Researcher: The target is Methanopyrus kandleri dihydroneopterin aldolase: MKYFKRLSDRERAIFEAGITLGAIYHQFCGTPVSPGTAEEVAKCIERAALLQPCVIDARVEVDVSSEDTDNYGGYTEVSGRNLRVTIVTRCGEWEAVGKLEFIEELNYPLMWVEEIRRVEQ

The starting binder is an antibody Fv: VH: EVQLVQSGAEVKKPGESLKISCKGSGYTFTDNYNGWVRQMPGKGLEWMGYIYPEYGWTRYSEKFKVQVTISADKSISTAYLQWSSLKASDTAMYYCARLRGEYSYVLIPDVWGQGTLVTVSS VL: DIVMTQTPLSLSVTPGQPASISCRSSQSLVNPYGNTFLHWYLQKPGQSPQLLIYEASNRFSGVPDRFSGSGSGTDFTLKISRVEAEDVGVYYCMQNLGGLYTFGQGTKVEIK

Predicted structure:
């Protein structure tokens, strides 16, 4: 594709992991969720991620406690504090593992690329 | 030569445990997902789940999620399918397969093992 | 859950004649980027399944060019331009959209 001619497969795998994490965060934060629906919401996010270029695997957890839903509605929202994501991308012979997780010591929902490795195809 | 070699046929009674194996050779085992497929006698193919041996990550179809355990030992390039308590309805042929994915792409079976016949009878 | 329906379930073909197998899904198998999550397998008698066609139309390595795949959305077709004795077996379509895997019920192809 002409729009990615300047990227190696390694660079493309990294890019697609990063943009997928960013898309998940900004598209799904704010989604209503309860302890009873958290698993289904997480599966929907996984399926959406698997539609993205180069994404071969997606693992999502939405951690909802009763304390977070101790309001009149019995629910909360998907947020940077309760969302944990792992994305695996492959482009050619290159694999990247991207992560999204709330890091307590940073007080921040951090996105990063944890692994970059060459894989035989 | 890429090969998946499965353990031999098993004859078991209901309630017994079983662990069957799938050994990969001729490729980098930890670079590839490993999947399992059931075929009941005279029936079609049913997806069971997969493992990514590098990280030990598994994913199961809902039908099999609580019925079996998928695992791997990457030091010997071997994946496993395991039952804690077999039922007569588990009688089937079980295939393992290498799942290969790339750019344009999806994790799909491209190399299959020879199959392991499991017979569970009272 | 995505339902995969194959037709016909059985096919008897004179050697050298064409064959066509249809696969229909309950949902579109094409993502917004044009990727197609539909694949074809052949299981010859007494053998393990083997990959024939991936992403609707791409022949897997070593697969003869008499096999071709086509279709988009929910309707897909596998064609064999000239059936040979070695083509006997059960043909399965399989979808893996969104990390969920479903096989069709199979089409048995025989030589008459």
């Amino acid at each position: 594709m002409k729009y990615f001619k300047r990227l190696s497969d390694r660079e493309r795998a990294i890019f697609e992991a990063g943009i997928t994490l960013g898309a998940i965060y900004h598209q799904f934060c704010g989604t209503p969720v309860s302890p009873g629906t958290a698993e289904e919401v997480a599966k929907c996010i996984e399926r959406a991620a698997l539609l993205q270029p180069c994404v071969i695997d997606a693992r999502v957890e939405v951690d909802v406690s009763s304390e977070d839903t101790d309001n009149y509605g019995g629910y909360t929202e998907v947020s940077g504090r309760n969302l944990r994501v792992t994305i695996v991308t492959r482009c050619g012979e290159w694999e990247a593992v991207g992560k999204l997780e709330f890091i307590e010591e940073l007080n921040y929902p951090l996105m990063w690329v944890e692994e970059i490795r060459r894989v035989e195809q | 030569e890429v090969q998946l070699v499965q353990s031999g046929a098993e004859v078991k009674k209901p309630g017994e445990s079983l662990k069957i194996s799938c050994k990969g050779s001729g490729y980098t085992f930890t670079d590839n997902y490993n999947g399992w497929v059931r075929q009941m006698p005279g029936k079609g193919l049913e997806w069971m789940g997969y493992i990514y041996p590098e990280y030990g990550w598994t994913r199961y179809s809902e039908k099999f999620k609580v019925q079996v355990t998928i695992s791997a030992d990457k030091s010997i390039s071997t994946a496993y399918l395991q039952w804690s308590s077999l039922k007569a309805s588990d009688t089937a042929m079980y295939y393992c397969a290498r799942l290969r994915g790339e750019y344009s792409y999806v994790l799909i079976p491209d190399v299959w093992g020879q199959g392991t016949l499991v017979t569970v009878s009272s | 859950d995505i339902v995969m329906t194959q037709t016909p379930l059985s096919l008897s073909v004179t050697p050298g004649q064409p064959a066509s197998i249809s696969c229909r899904s309950s949902q579109s198998l094409v993502n917004p980027y044009g990727n197609t999550f539909l694949h074809w397998y052949l299981q010859k008698p007494g053998q393990s399944p083997q990959l024939l066609i991936y992403e609707a139309s791409n022949r897997f390595s070593g697969v003869p060019d008499r096999f071709s795949g086509s279709g988009s959305g929910t309707d897909f077709t596998l064609k064999i331009s000239r059936v040979e004795a070695e083509d006997v077996g059960v043909y399965y379509c399989m979808q893996n959209l969104g990390g969920l895997y479903t096989f069709g019920q199979g089409t048995k192809v025989e030589i008459k």

Where does it sit?

Modeller: Across the target's helix bearing Arg47 and Leu51, strands bearing Ile56, Asp57, Arg90 and Arg117, and neighbouring loops. Binder residues carry H: or L: for heavy or light chain, target residues have no prefix, and numbering is sequential along each chain. All structures and outcomes here are predictions, which experiments might contradict. Each variant is compared with the template, the best design so far.

Researcher: What about H:T58D with H:L107P? The H:Thr58 backbone hydrogen-bonds to Arg59, and H:Leu107 rests against Ile56.

Modeller: Predicted affinity is lower. The backbone bond survives, but proline only grazes Ile56, so lost hydrophobic contact may contribute.

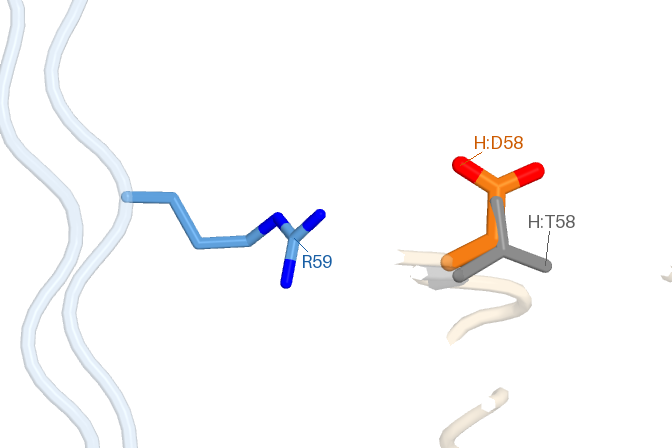
H:T58D beside Arg59, with the old side chain gray, the new orange and target residues blue. Throughout, dashed lines are the polar contacts of just the one model drawn; some don't hold up in repeat predictions, and the text doesn't count them.

Researcher: And H:L107I at that Ile56 contact, plus L:N31I, where asparagine bonds to the Leu51 backbone?

Modeller: Predicted affinity is essentially unchanged, so the template stays. H:Ile107 still covers Ile56, and L:Ile31 lies against Leu51, perhaps offsetting the lost bond.

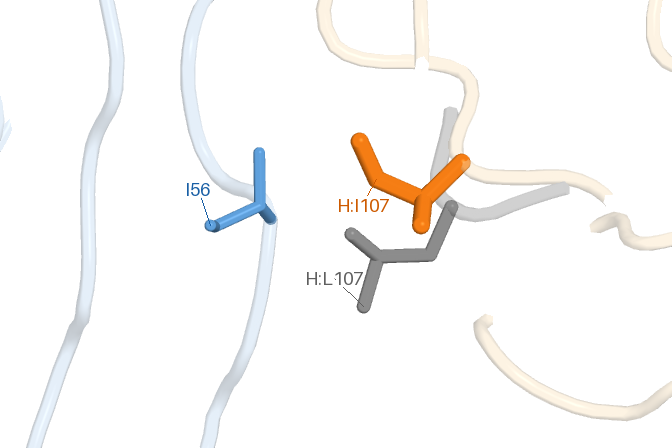
H:L107I beside Ile56.

Researcher: H:Y33Q, H:N34L, H:V106I and H:I108P together? Only H:Tyr33 has steady contacts, touching Ile56 and hydrogen-bonding to Asp57.

Modeller: Predicted affinity is far lower, and the binder has no reliable placement. Losing the ring or distorting the loops could be responsible.

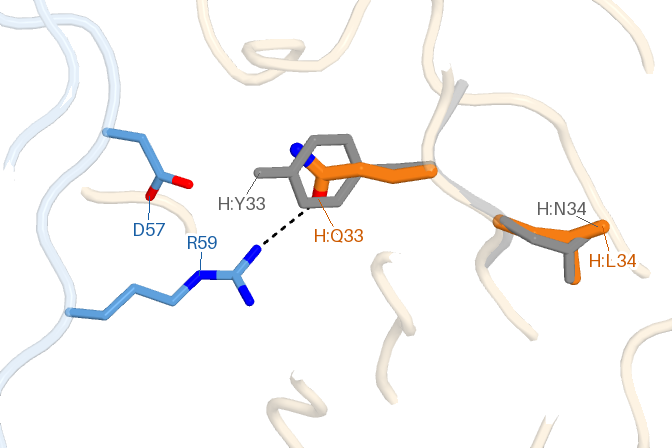
H:Y33Q and H:N34L near Asp57 and Arg59, with the old binder overlaid on the new pose.

Researcher: What of H:L107M, against Ile56, with L:G99M, where glycine skims Leu50?

Modeller: This variant has lower predicted affinity. Both methionines meet Ile56 and L:Met99 also covers Leu50, while H:Tyr33 loses Ile56, possibly through crowding.

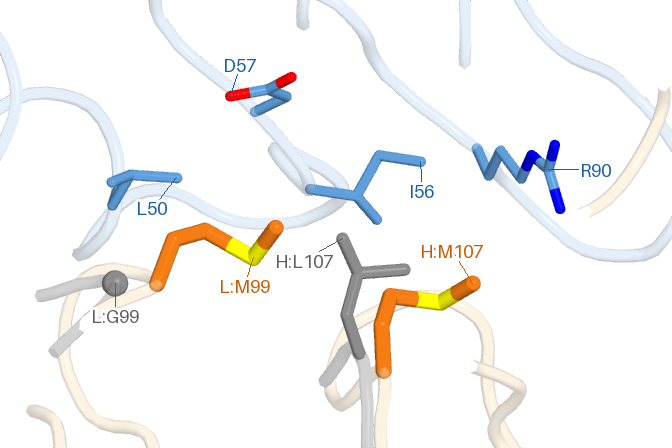
L:G99M and H:L107M among Leu50, Ile56, Asp57 and Arg90.

Researcher: H:Y33F with L:G98Q? The tyrosine bonds to Asp57, and the glycine brushes Arg47 and Leu50.

Modeller: Predicted affinity is much lower, with the pose uncertain. Phenylalanine lacks the hydroxyl for Asp57, a plausible cause, though glutamine may contribute.

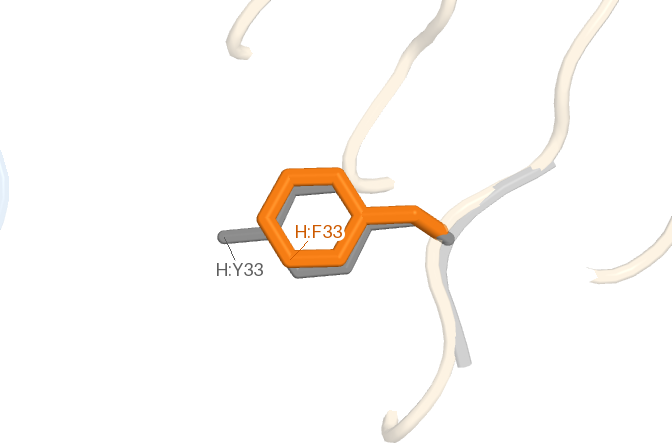
H:Y33F, with the old binder overlaid on the new pose and no target residue close enough to draw.

Researcher: And L:G98M at that same glycine, with H:E102S, where glutamate grazes Gly92 and Gln121?

Modeller: Predicted affinity is slightly higher, making this the template. L:Met98 settles against Arg47 and Leu51, while H:Ser102 only skims Gly92. Added nonpolar contact with the helix probably helps.

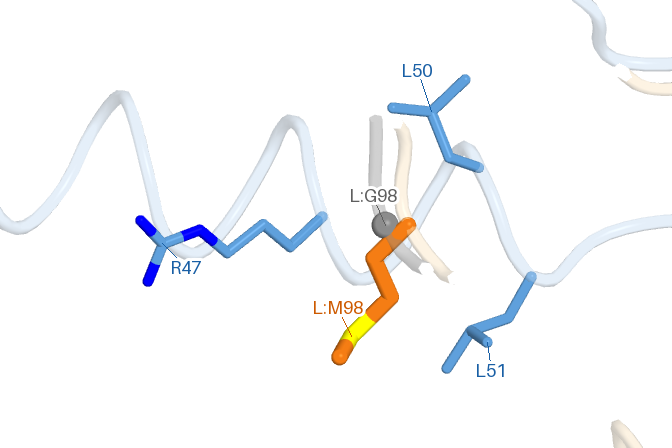
L:G98M beside Arg47, Leu50 and Leu51.

Researcher: What about H:Y33H, H:E54H, H:R100Y and H:G101R? The old residues respectively touch Asp57, Arg117, Gln121 and, faintly, Arg90.

Modeller: Together they give lower predicted affinity. The first three keep their partners, and H:Arg101 reaches Ile56 and Arg90. These contacts don't explain the decline.

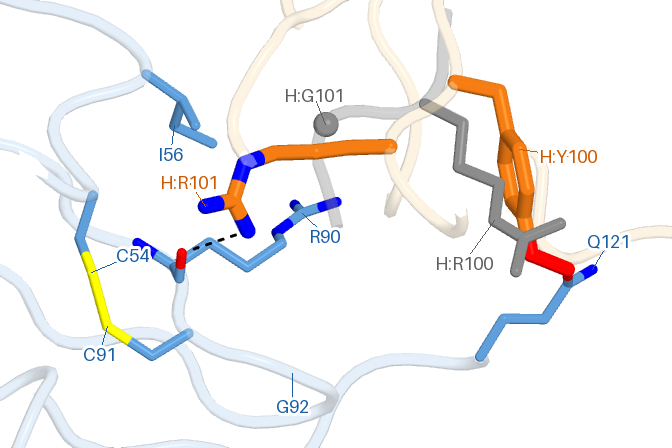
H:G101R and H:R100Y near Ile56, Arg90 and Gln121.

Researcher: Suppose H:Y33H and H:E54H, facing Asp57 and Arg117, accompany H:V106R and L:N35E? The valine grazes Ile56, and the asparagine has no steady partner.

Modeller: Predicted affinity is higher, and all four mutations enter the template. H:Arg106 hydrogen-bonds to the backbone of Leu50, Gln52 and Val55. H:His33 holds Asp57, H:His54 bonds to Glu115 and Arg117, and L:Glu35 brushes Pro53. Arginine suits the carbonyls exposed at a helix end, which may explain the gain, though its effect isn't isolated.

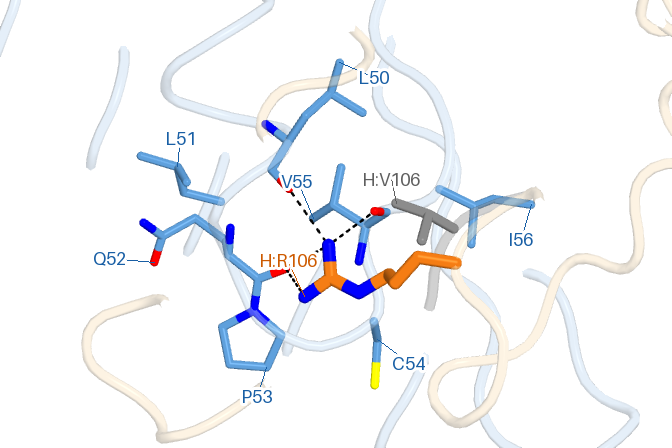
H:V106R beside the target stretch from Leu50 to Ile56.

Researcher: H:N32Y with H:G101R? The asparagine skims Glu120, and the glycine backbone now bonds to Arg90 and Gln121.

Modeller: Predicted affinity comes out lower. H:Tyr32 bonds to Glu120 and H:Arg101 presses against Ile56 and Arg90, but H:Tyr103 loses Cys54 and Cys91. Replacing glycine may reshape this loop.

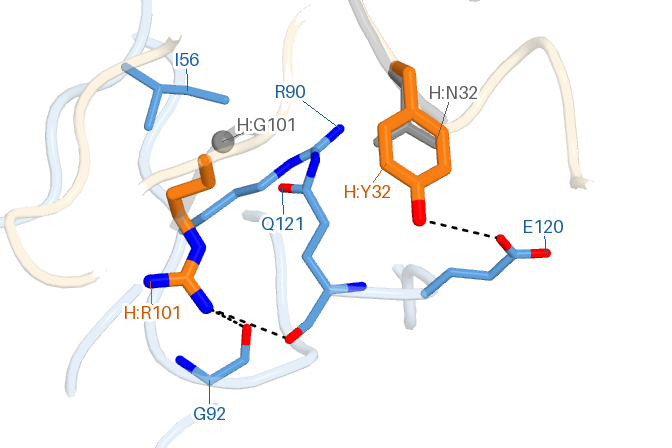
H:G101R and H:N32Y near Ile56, Arg90, Glu120 and Gln121.

Researcher: How about H:Y105D, where tyrosine lacks steady contact, with H:L107K at Ile56?

Modeller: The pair lowers predicted affinity. H:Asp105 finds no partner, while lysine touches Ile56 and bonds to its backbone. Placing charge against this hydrophobic residue may be costly.

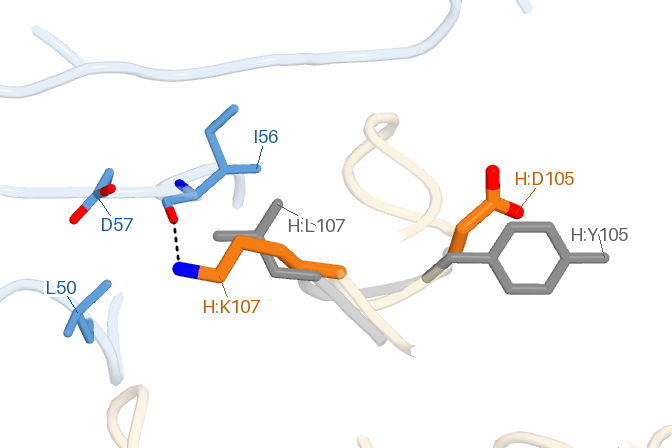
H:L107K and H:Y105D near Leu50, Ile56 and Asp57.

Researcher: And just H:R100Y and H:G101R? The arginine leans on Gln121, beside glycine's backbone bonds.

Modeller: Predicted affinity is lower. H:Tyr100 bonds to Glu120, but those backbone bonds disappear and H:Tyr103 again leaves the cysteines, suggesting a disturbed loop.

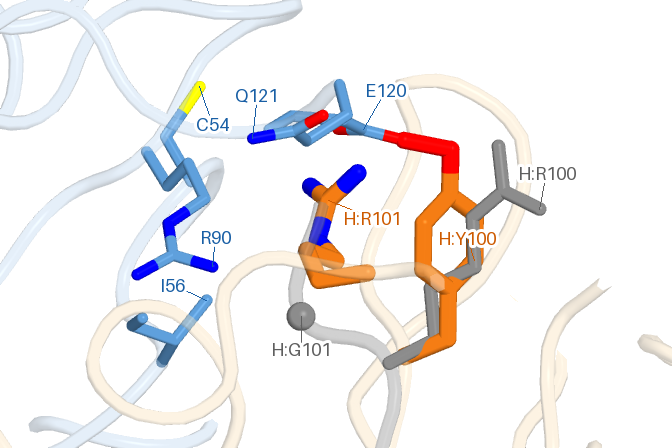
H:G101R and H:R100Y near Ile56, Arg90 and Glu120.

Researcher: H:R59Y with L:M98E? H:Arg59 forms salt bridges with Glu46 and Asp57, and the methionine covers Arg47 and Leu51.

Modeller: The result is lower predicted affinity. Tyrosine hydrogen-bonds to Asp57 and glutamate pairs with Arg47, apparently too little to replace the original salt bridges.

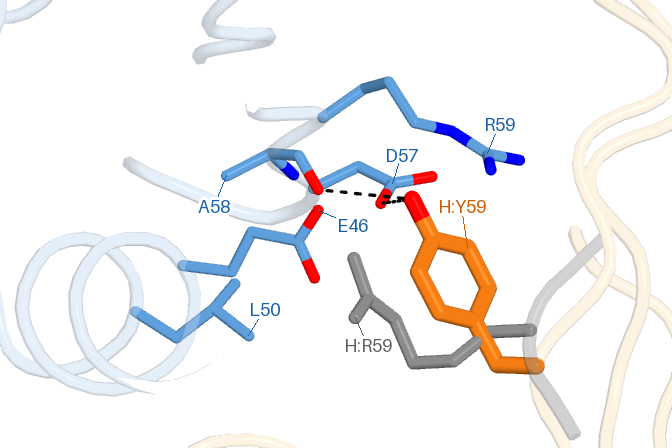
H:R59Y near the target's Glu46, Asp57 and Ala58.

Researcher: What of H:T58E and L:Y33Q? The threonine backbone bonds to the target's Arg59, while the tyrosine bonds to Gln52 and touches Pro53.

Modeller: Predicted affinity holds about level, leaving the template in place. The backbone bond persists, and glutamine keeps only Pro53, so the Gln52 contact seems dispensable.

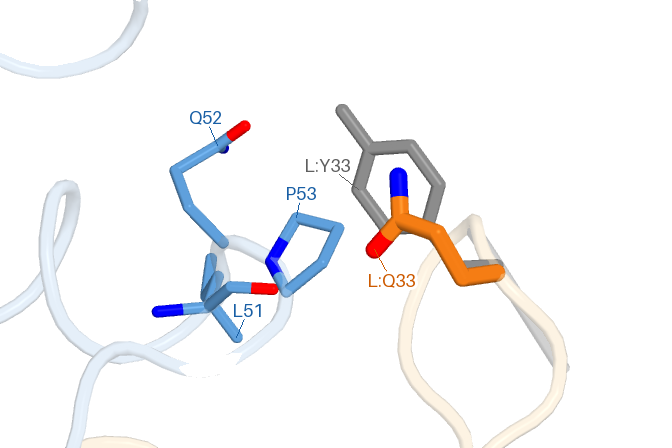
L:Y33Q beside Leu51, Gln52 and Pro53.

Researcher: What if H:R100Y, H:G101R, H:Y105D and H:L107K are combined, changing residues that collectively touch Gln121, Arg90 and Ile56?

Modeller: Predicted affinity is far lower. H:Arg101 meets Cys54, Ile56 and Arg90, but H:Tyr103 loses the cysteines and H:Lys107 holds Ile56 only by a backbone bond. The two pairs' penalties appear to accumulate.

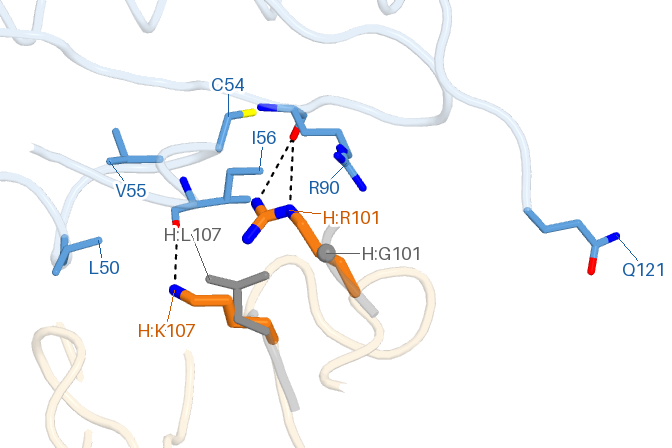
H:G101R and H:L107K near Cys54, Ile56 and Arg90.

Researcher: H:D31Y with H:H54K? The aspartate pairs with Arg117 and contacts Arg90, Val119 and Glu120. The histidine bonds to Glu115 and Arg117.

Modeller: This gives higher predicted affinity and becomes the template. H:Tyr31 lies against Arg117 and keeps its backbone bond to Arg90. H:Lys54 bridges Glu95 and Glu115, an attraction that may outweigh repulsion from Arg117. Either mutation could drive the gain.

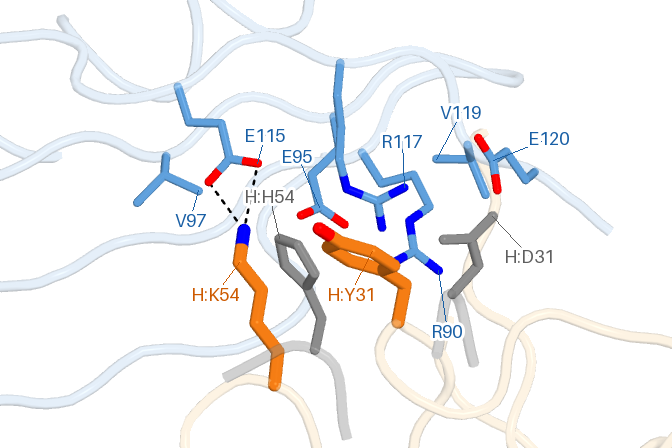
H:D31Y and H:H54K near Arg90, Glu95, Glu115 and Arg117.

Researcher: And H:K54H at those salt bridges, with H:R100Y, where arginine now only grazes Gln121?

Modeller: There is little change in predicted affinity, and the template stays. Histidine bonds to Glu115 and Arg117, and tyrosine rests on Gln121. This hints that H:G101R is the costlier mutation when paired with H:R100Y.

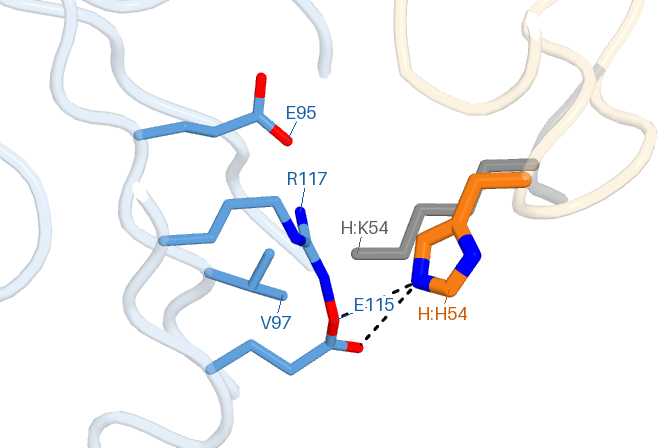
H:K54H near Glu95, Val97, Glu115 and Arg117.

Researcher: H:N32Y with H:L107K? Here asparagine brushes Arg90, and leucine still covers Ile56.

Modeller: Predicted affinity ends up lower, despite new bonds to the backbones of Glu120 and Ile56. Charge beside Ile56 is again a suspect.

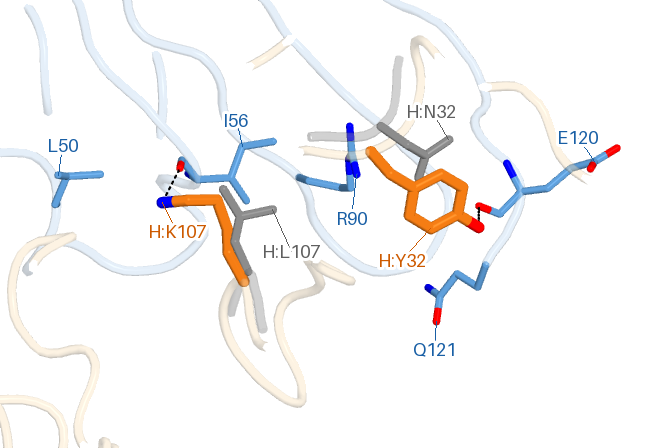
H:L107K and H:N32Y near Ile56, Arg90 and Glu120.

Researcher: What about H:R106L and L:N31Y? Both old residues bond to target backbone, arginine at Leu50, Gln52 and Val55, asparagine at Leu51.

Modeller: Predicted affinity is lower. Leucine makes no lasting contact and tyrosine merely leans on Leu51, suggesting that those hydrogen bonds matter, particularly arginine's.

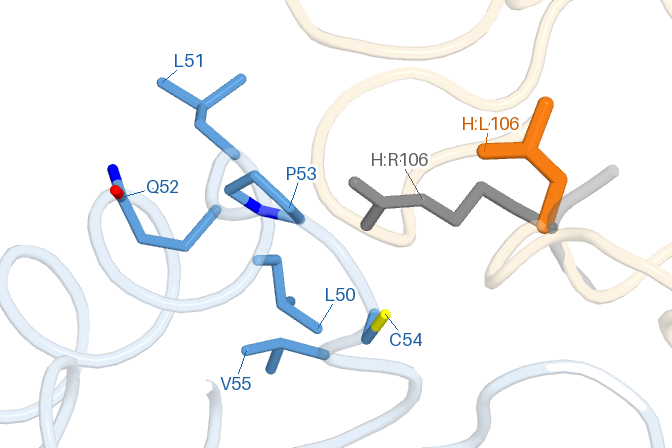
H:R106L beside the target stretch from Leu50 to Val55.

Researcher: Which design is best overall?

Modeller: The one carrying H:D31Y, H:Y33H, H:E54K, H:E102S, H:V106R, L:N35E and L:G98M, with a confidently modelled interface and far higher predicted affinity than the start: VH: EVQLVQSGAEVKKPGESLKISCKGSGYTFTYNHNGWVRQMPGKGLEWMGYIYPKYGWTRYSEKFKVQVTISADKSISTAYLQWSSLKASDTAMYYCARLRGSYSYRLIPDVWGQGTLVTVSS VL: DIVMTQTPLSLSVTPGQPASISCRSSQSLVNPYGETFLHWYLQKPGQSPQLLIYEASNRFSGVPDRFSGSGSGTDFTLKISRVEAEDVGVYYCMQNLMGLYTFGQGTKVEIK

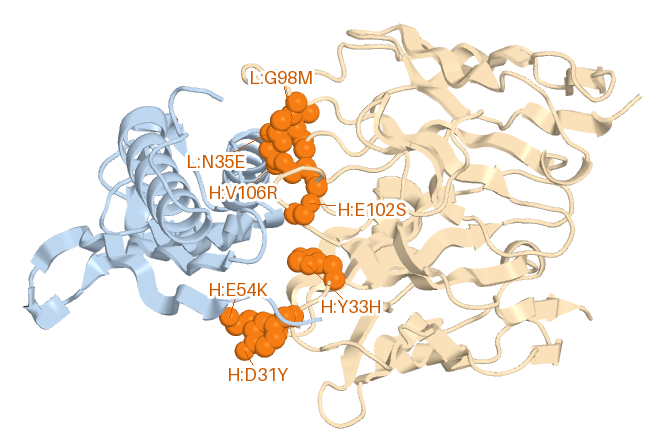
The final complex, with the target pale blue, the binder pale orange and mutated side chains as orange spheres.

Researcher: What does this target want from a binder?

Modeller: Mutations come in groups here, so individual roles are inferred. The predictions favor H:Arg106 donating hydrogen bonds to the helix end, a branched hydrophobe like H:Leu107 on Ile56, and nonpolar L:Met98 against Arg47 and Leu51. Around Asp57 they favor positive H:Arg59 and a hydrogen-bonding ring like H:His33, with aromatic H:Trp57, never varied, covering the neighbouring strands. Near Arg117 and Glu115, they favor H:Tyr31 with lysine or histidine at H:54.

They disfavor arginine in place of H:Gly101 and lysine or proline in place of H:Leu107. Extra contacts often accompany lower predicted affinity when existing ones are displaced.